# Editing a nanobody against a Chryseobacterium DNA primase

The binder covers a patch of β-strands and neighbouring loops on a DNA primase from the Chryseobacterium group, a surface mixing aromatic rings, polar side chains and lysines.

Target sequence, possibly a single domain: MEITAIKERLSLSEVLQHYSLQPKNKMLKCFMHEDKTASLQVNLEKNFYKCHACGKTGDVIQFIEDYEKLTKHEAIKKAEGMTNPESALKNTSLGDTGDFG

Starting nanobody (VHH): QVQLAETGGGLVQPGGARTLSCAASESLSNFWFMGWYRQAPGKPRELVAEIADNDTTFYGDSLKGRFTISRDNAANTVNLQMNNLAPEDTALYYCNAESVEYGPLPSYWGQGTQVTVSS

Co-folded model of the target and the binder:
Amino acid sequence: MEITAIKERLSLSEVLQHYSLQPKNKMLKCFMHEDKTASLQVNLEKNFYKCHACGKTGDVIQFIEDYEKLTKHEAIKKAEGMTNPESALKNTSLGDTGDFG
Amino acid sequence: QVQLAETGGGLVQPGGARTLSCAASESLSNFWFMGWYRQAPGKPRELVAEIADNDTTFYGDSLKGRFTISRDNAANTVNLQMNNLAPEDTALYYCNAESVEYGPLPSYWGQGTQVTVSS
Repeated sequence: MEITAIKERLSLSEVLQHYSLQPKNKMLKCFMHEDKTASLQVNLEKNFYKCHACGKTGDVIQFIEDYEKLTKHEAIKKAEGMTNPESALKNTSLGDTGDFG
Repeated sequence: QVQLAETGGGLVQPGGARTLSCAASESLSNFWFMGWYRQAPGKPRELVAEIADNDTTFYGDSLKGRFTISRDNAANTVNLQMNNLAPEDTALYYCNAESVEYGPLPSYWGQGTQVTVSS
């Protein structure tokens, strides 16, 4: 799957749900440094994030790369797996895992 | 094109106070965040303060609580209150804003306003 297709099909909201991260008032605690206050701003409409403390910003693929500390290639493969139609079918047909994601 | 206009600079005595103001040519609601940066001669530009669209504020590490950023939606300005100024605060102060748009987030910069604290 091409990177542009992945970014069109995978929202930042879905990525945050996968990692069990719930923004409060558009903010999260940054995971790239010790953060006692919520300094990571998320834009769920445009699927971008910015940490105001460390300056890191990016899209859904960059978020996966930074969160799991992956290479760019590994992050792309992970993101592609999150858009897998098989996962969508299981989630739709079973329903018992909907609370996680 | 978004335009940002800084005012309020000038000469200040040590220990003095000053408020900088940044007027935007568009509604402040069009910006994901706005902020103030400064650059002293021969030094890199550094963060002074940012204010997110939810009014959460962030400050550069070296400011020791002396500076306060705020948003005035009625006046369409973002303001920087600076207290207890020292010669180290002498710099060209820039307003910055980032918009909520498609693709890469556009960044807009003002021309800057000079603050000079006499030694």

All structures and binding outcomes here are computed, and none has been measured. Residues are numbered sequentially along each chain, not by an antibody scheme.

Initially, the nanobody's CDR1 loop lays Trp32 and Phe33 against the target. CDR2 contributes Glu50, Asp53, Asn54 and Phe58, while Leu105 in CDR3 meets target Phe48. Every edit is to the binder. Each mutant is compared with the template, the best design so far, and its edits are kept only if it becomes the new template.

## p.Pro104Gly

How does p.Pro104Gly affect the bound state?

Prediction: It is stabilised, and this mutant becomes the template.

Pro104 in CDR3 has no lasting target contact, and glycine only grazes target Phe48. However, binder Val100 now packs against target Asn43 and Phe48. Removing the rigid proline may let the loop settle closer.

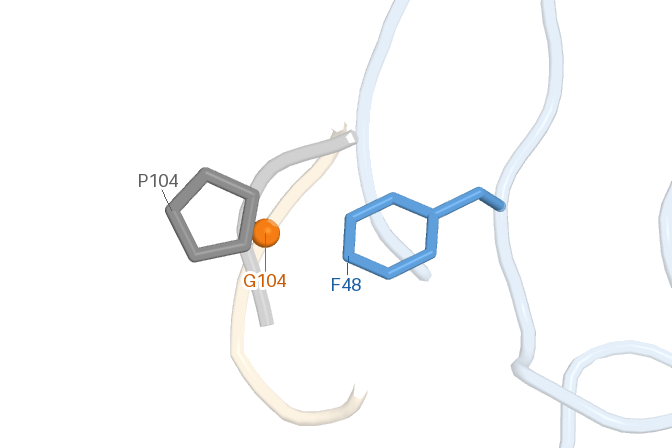
The p.Pro104Gly site beside target Phe48, with the old side chain gray, the new one orange and target residues blue. Throughout, dashed lines are the polar contacts of just the one model drawn; the discussion ignores those that don't recur across predictions.

## p.Asn54Tyr/p.Phe58Gly

Would p.Asn54Tyr/p.Phe58Gly bind any differently from the template?

Prediction: Yes, far more weakly.

In the template's CDR2, Asn54 hydrogen-bonds to the backbone of target Asn25, and Phe58 rests on target Met27, Ser39 and His52. The mutant cannot be docked reliably. Added bulk at 54 or the missing ring at 58 could be responsible.

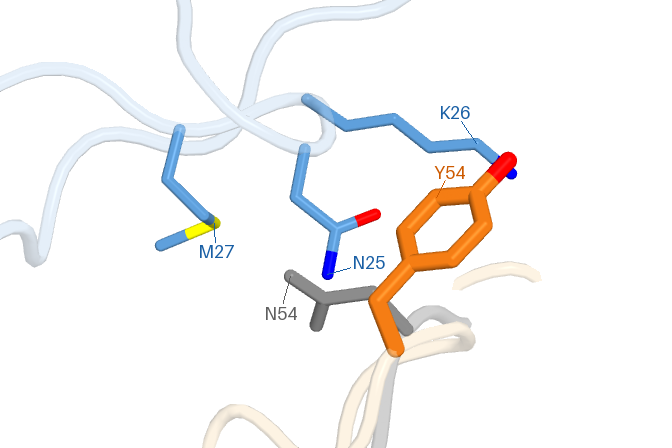
The p.Asn54Tyr edit, overlaid on the template's pose, near target Asn25, Lys26 and Met27.

## p.Ala52Ser

Does p.Ala52Ser tend to improve or spoil binding?

Prediction: It spoils it badly.

Ala52 in CDR2 only brushes target Gln41 and His52, yet serine leaves no dependable binding pose. Such light contacts do not explain the loss, though a hydroxyl might disturb nearby polar pairings.

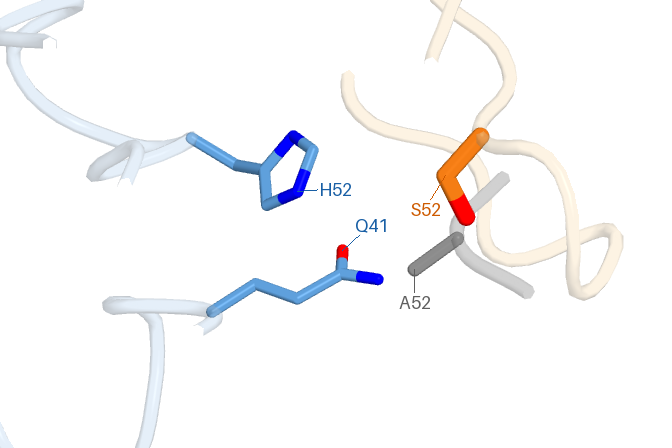
The p.Ala52Ser site with target Gln41 and His52.

## p.Asn54Asp

Does p.Asn54Asp raise binding?

Prediction: It doesn't; it lowers it sharply.

No credible pose emerges. Aspartate matches asparagine in size but is charged and lacks the amide NH2, so it probably cannot reproduce the hydrogen bond to the backbone of target Asn25.

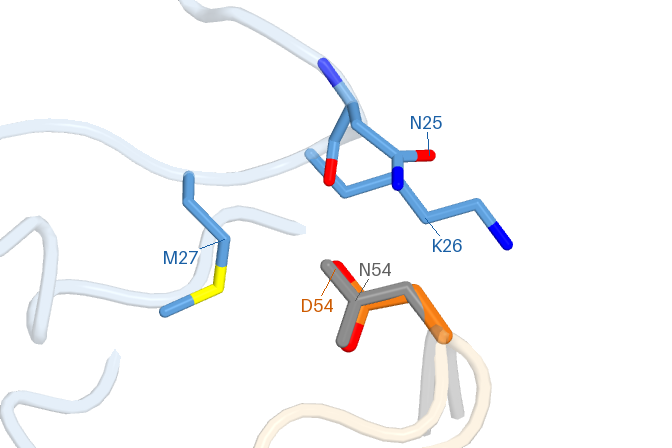
The p.Asn54Asp edit, overlaid on the template's pose, near target Asn25, Lys26 and Met27.

## p.Trp32Ser

Is p.Trp32Ser deleterious to binding?

Prediction: Yes, severely.

Binder Trp32 spreads across target Gln41, Val42, Asn43, Phe48, Tyr49 and Lys50, and its backbone hydrogen-bonds to Gln41. With serine, the complex cannot be modelled convincingly, presumably because so small a side chain leaves this broad surface uncovered.

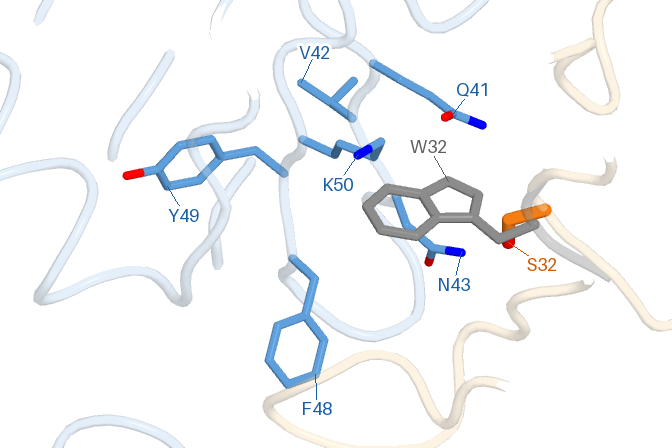
The p.Trp32Ser edit, overlaid on the template's pose, against target Gln41 to Asn43 and Phe48 to Lys50.

## p.Gly103Ser

True or false: would p.Gly103Ser outperform the template?

Prediction: True, and it becomes the new template.

Gly103 in CDR3 skims target Phe48, whereas serine makes no consistent target contact. The contacts therefore do not explain the gain. Serine, being less flexible, may steady the loop.

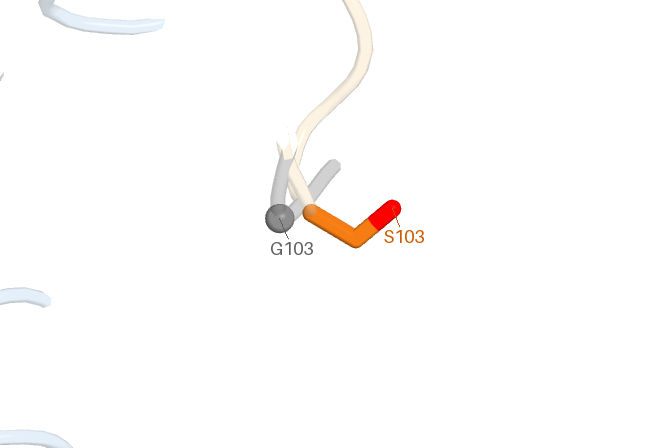
The p.Gly103Ser site, with no target residue close enough to draw.

## p.Val100Ile

What does p.Val100Ile do to the bound state?

Prediction: It is strongly destabilised.

Both side chains pack against target Asn43, Lys46 and Phe48, but valine's backbone hydrogen bond to Lys46 disappears. Binder Trp32 also loses target Val42, and binder Tyr102 loses target Lys46. In this version of CDR3, the extra carbon may nudge the loop out of position.

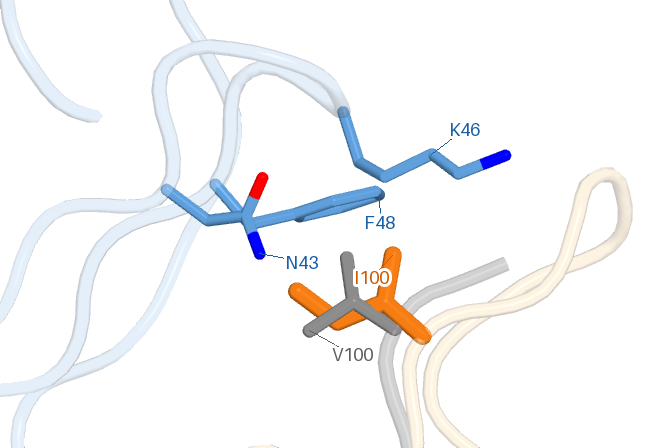
The p.Val100Ile site with target Asn43, Lys46 and Phe48.

## p.Asn54Asp/p.Val100Ile

Would p.Asn54Asp/p.Val100Ile change how well the template binds?

Prediction: Yes, binding is much weaker.

The template's Asn54 engages target Asn25 and Met27, while its Val100 engages target Asn43, Lys46 and Phe48. The mutant has no trustworthy pose. Each edit has already fared poorly alone, and pairing them rescues neither.

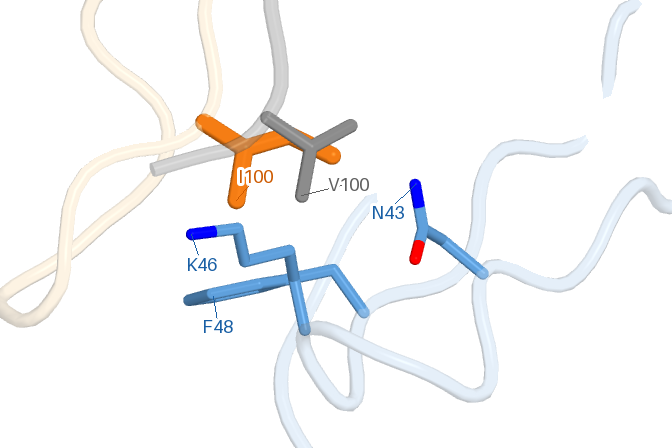
The p.Val100Ile edit of this pair, with target Asn43, Lys46 and Phe48.

## p.Pro106Val/p.Ser107Ala

Does p.Pro106Val/p.Ser107Ala help or harm binding?

Prediction: It helps, and both edits enter the template.

Neither CDR3 position holds a target contact before or after. Elsewhere, binder Glu50 regains a salt bridge to target Lys50 seen in the starting design. Binder Val100 loses its packing on target Asn43 and its backbone bond to target Lys46, and binder Tyr102 also leaves Lys46. The benefit seems indirect, perhaps through loop shape, and cannot be assigned to either edit.

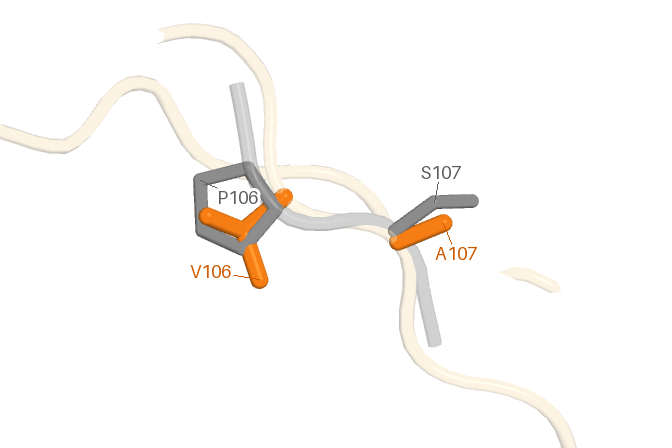
The p.Pro106Val/p.Ser107Ala sites, with no target residue near enough to draw.

## p.Ala52Ser

On this updated template, does p.Ala52Ser raise binding?

Prediction: No, binding falls steeply.

Alanine again lies lightly against target Gln41 and His52, and serine again gives no reliable pose. The intervening CDR3 edits have not made this CDR2 position more tolerant of it.

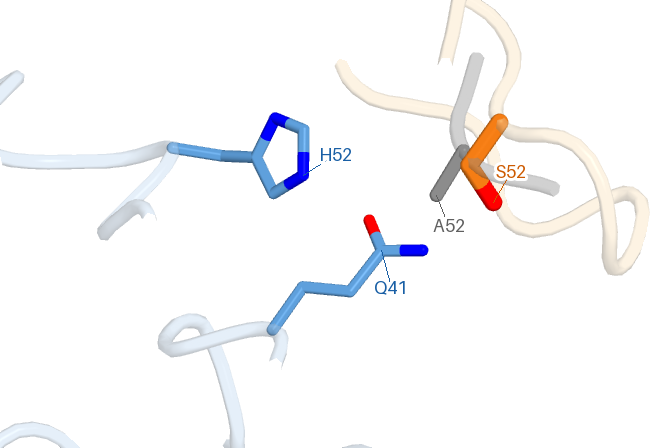
The p.Ala52Ser edit near target Gln41 and His52.

## p.Val100Pro

Is p.Val100Pro harmful to binding?

Prediction: Yes, very harmful.

Proline keeps valine's packing against target Lys46 and Phe48, so the contacts leave the drop unexplained. Its ring restricts the backbone and removes the backbone NH, which may suit this part of CDR3 poorly.

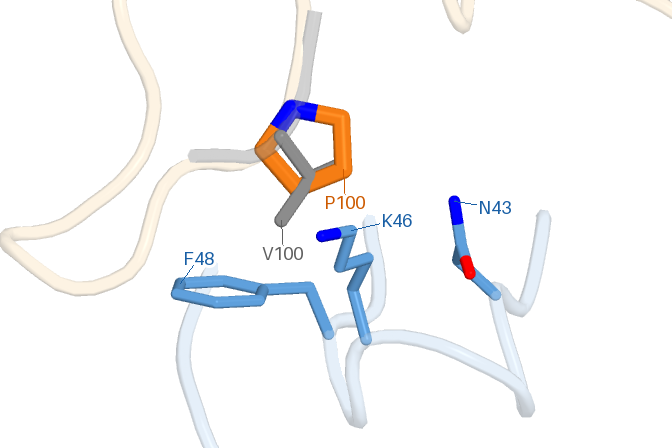
The p.Val100Pro site with target Asn43, Lys46 and Phe48.

## p.Phe58Gly

True or false: would p.Phe58Gly beat the template?

Prediction: False, it would fall far short.

Glycine removes the ring covering target Met27, Ser39 and His52, and no convincing pose remains. This edit, earlier paired with p.Asn54Tyr, is thus damaging by itself, probably through lost packing.

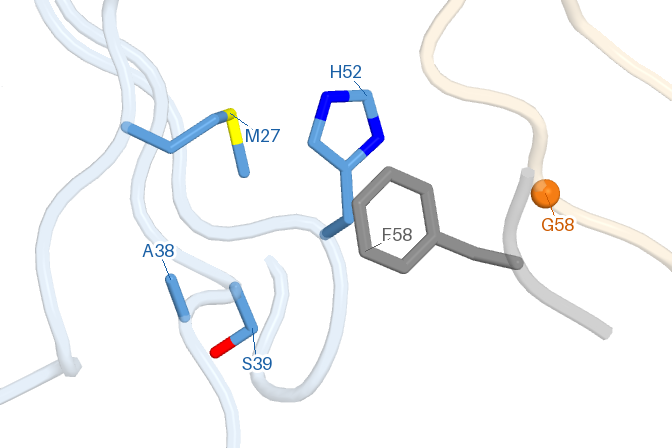
The p.Phe58Gly site with target Met27, Ala38, Ser39 and His52.

## p.Trp32Asn

How does the bound state respond to p.Trp32Asn?

Prediction: It is greatly destabilised.

As with serine, the binder finds no dependable placement. Asparagine offers hydrogen bonds, but apparently cannot replace the large, flat indole that spans the target from Gln41 and Asn43 across to Phe48 and Lys50.

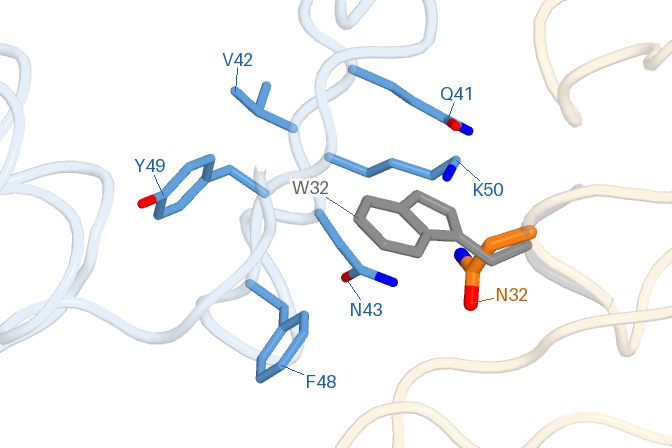
The p.Trp32Asn edit, overlaid on the template's pose, against target Gln41 to Asn43 and Phe48 to Lys50.

## p.Val100Asn

Would p.Val100Asn bind differently from the template?

Prediction: Yes, much more weakly.

Asparagine gains a hydrogen bond to target Asn43 and still touches target Lys46, but gives up valine's contact with target Phe48. The polar bond seems a poor exchange for hydrophobic packing on that ring.

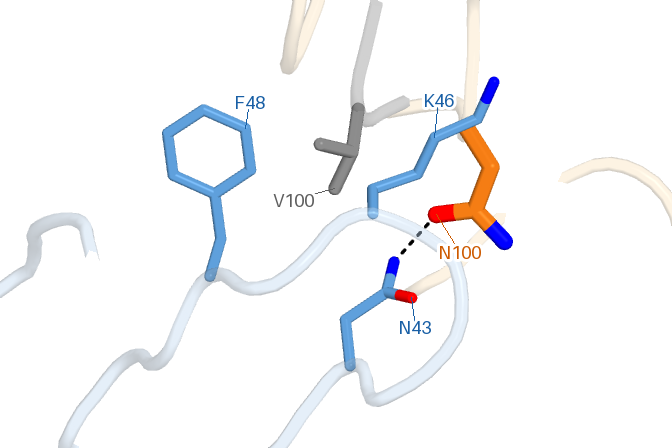
The p.Val100Asn site with target Asn43, Lys46 and Phe48.

## p.Val100Ile

On the present template, does p.Val100Ile improve or spoil binding?

Prediction: It improves it, and the edit is carried forward.

Valine here touches only target Lys46 and Phe48. Isoleucine keeps both, reaches target Asn43 and restores the backbone hydrogen bond to Lys46. Binder Asn54 also picks up target Met27.

The same edit was strongly unfavourable earlier, and the two templates differ only by p.Pro106Val/p.Ser107Ala. That pair may have reshaped CDR3 to accommodate the longer side chain.

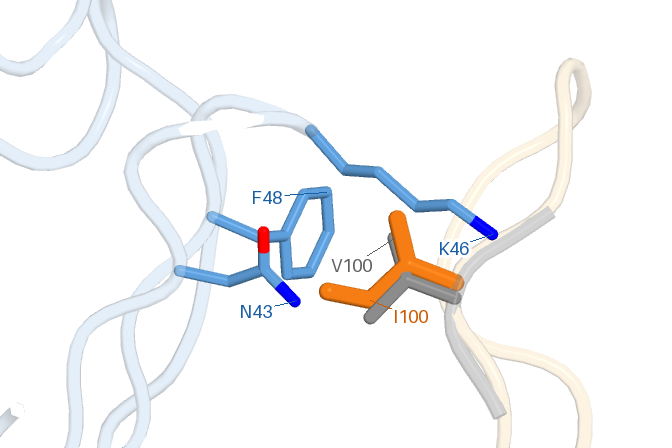
The p.Val100Ile edit beside target Asn43, Lys46 and Phe48.

## p.Ile100Thr

Does p.Ile100Thr strengthen binding?

Prediction: It doesn't; it weakens it greatly.

Threonine keeps only the packing against target Lys46, losing the backbone bond to it and the contacts with target Asn43 and Phe48. Since threonine is also β-branched, branching alone appears insufficient without a hydrophobic surface.

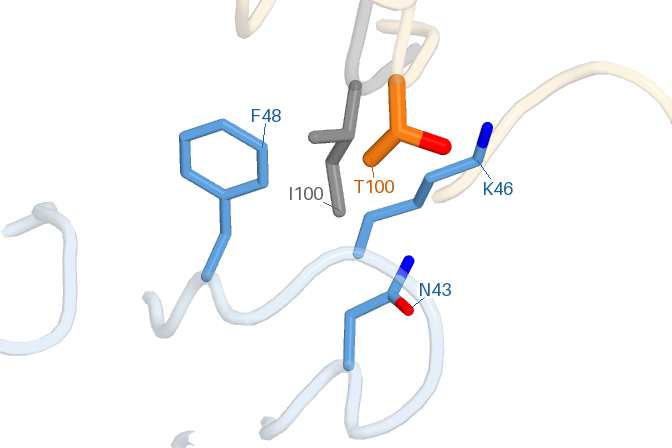
The p.Ile100Thr site with target Asn43, Lys46 and Phe48.

## p.Ala52Ser

With Ile100 in place, is p.Ala52Ser deleterious?

Prediction: Yes, highly so.

This time the pose can be examined. Where alanine packs against target Gln41, serine hydrogen-bonds to it. Binder Phe33 and Asn54 also gain contacts with Gln41, and binder Glu98 forms a salt bridge with target Lys50.

However, binder Trp32 and Asp53 both lose their hydrogen bonds to target Gln41, and Asp53 loses its salt bridge to target Lys26. The hydroxyl seems to replace a favourable network with a poorer one, which may also explain the earlier serine results.

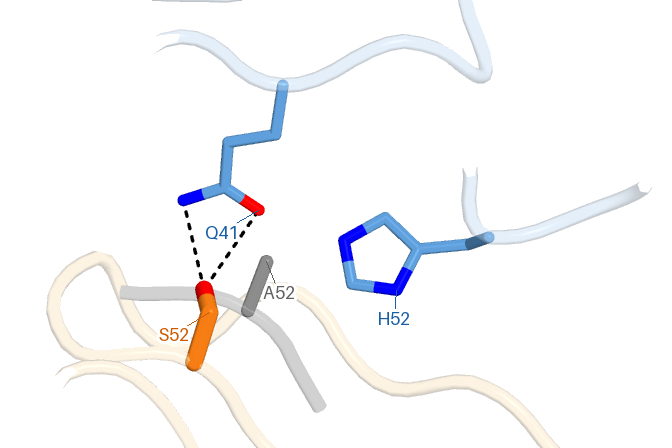
The p.Ala52Ser edit alongside target Gln41 and His52.

## p.Phe58His/p.Ile100Phe

True or false: would p.Phe58His/p.Ile100Phe outperform the template?

Prediction: False, it would do far worse.

The template's Phe58 rests on target Ser39 and His52, and its Ile100 on target Asn43, Lys46 and Phe48. The mutant cannot be placed with confidence. Histidine may be too polar or phenylalanine too bulky, but neither is tested alone.

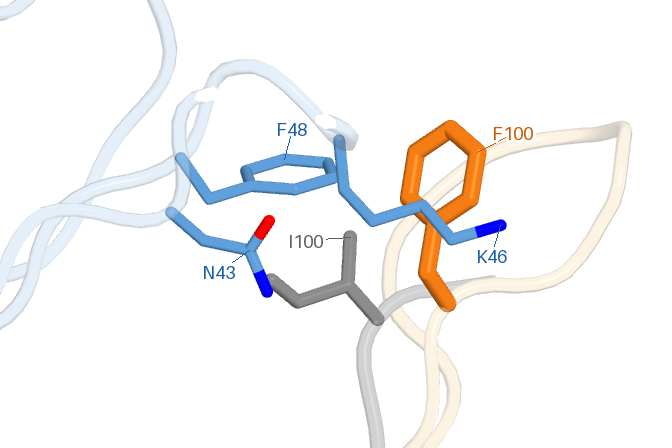
The p.Ile100Phe edit of this pair, with target Asn43, Lys46 and Phe48.

## p.Asp53Arg

What is the impact of p.Asp53Arg on the bound state?

Prediction: It is severely destabilised.

Binder Asp53 forms a salt bridge with target Lys26 and a hydrogen bond with target Gln41. Arginine yields no reliable pose, plausibly because it puts a long, positive side chain beside the lysine, turning attraction into repulsion.

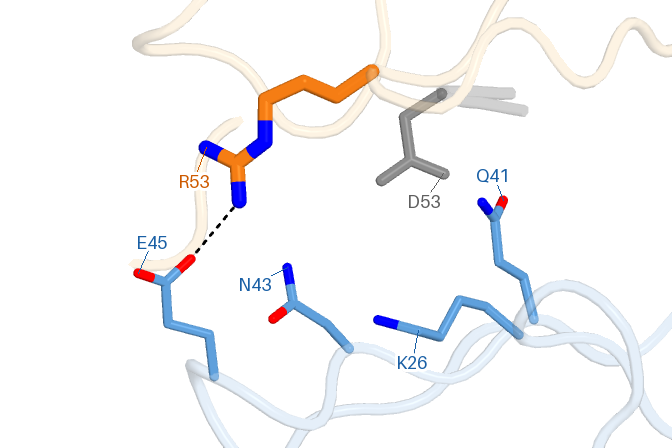
The p.Asp53Arg site with target Lys26, Gln41, Asn43 and Glu45.

## What this target wants from a binder

The best design carries p.Val100Ile/p.Gly103Ser/p.Pro104Gly/p.Pro106Val/p.Ser107Ala, all in CDR3. It has a confidently modelled interface and is predicted to bind far better than the starting nanobody.

Its sequence: QVQLAETGGGLVQPGGARTLSCAASESLSNFWFMGWYRQAPGKPRELVAEIADNDTTFYGDSLKGRFTISRDNAANTVNLQMNNLAPEDTALYYCNAESIEYSGLVAYWGQGTQVTVSS

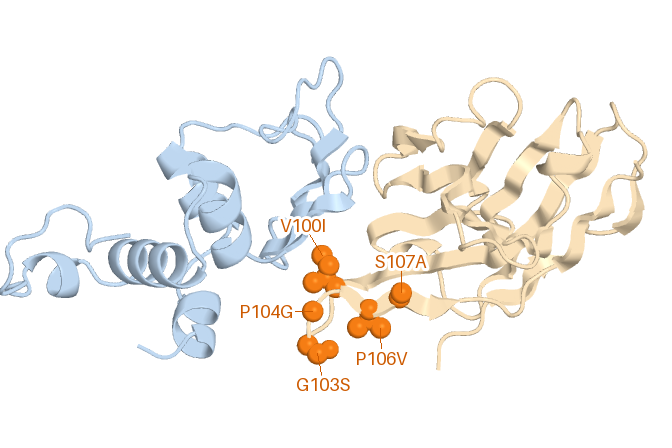
The whole final complex, with the target pale blue, the binder pale orange and side chains that differ from the start as orange spheres.

The predictions favour keeping two aromatic anchors on the binder: Trp32 across the target strands carrying Gln41 and Phe48, and Phe58 on target Ser39 and His52. Around target Gln41, they favour small, nonpolar Ala52 and acidic Asp53, which also pairs with target Lys26. Next to these, the neutral amide of binder Asn54 suits the backbone of target Asn25.

Binder Phe33 and Glu50 meet target His52, and binder Leu105 meets target Phe48, but these positions are never varied, so their preferences remain open.

At binder position 100, the predictions favour a branched aliphatic side chain against target Asn43, Lys46 and Phe48, with isoleucine beating valine only once Val106 and Ala107 are present. The gains at 103, 104, 106 and 107 involve little or no direct contact, suggesting that CDR3's shape matters too.

The predictions disfavour small polar residues at 32, serine at 52, arginine at 53, aspartate at 54, glycine at 58, and proline, asparagine or threonine at 100. They also warn against trading established packing or polar networks for a new hydrogen bond.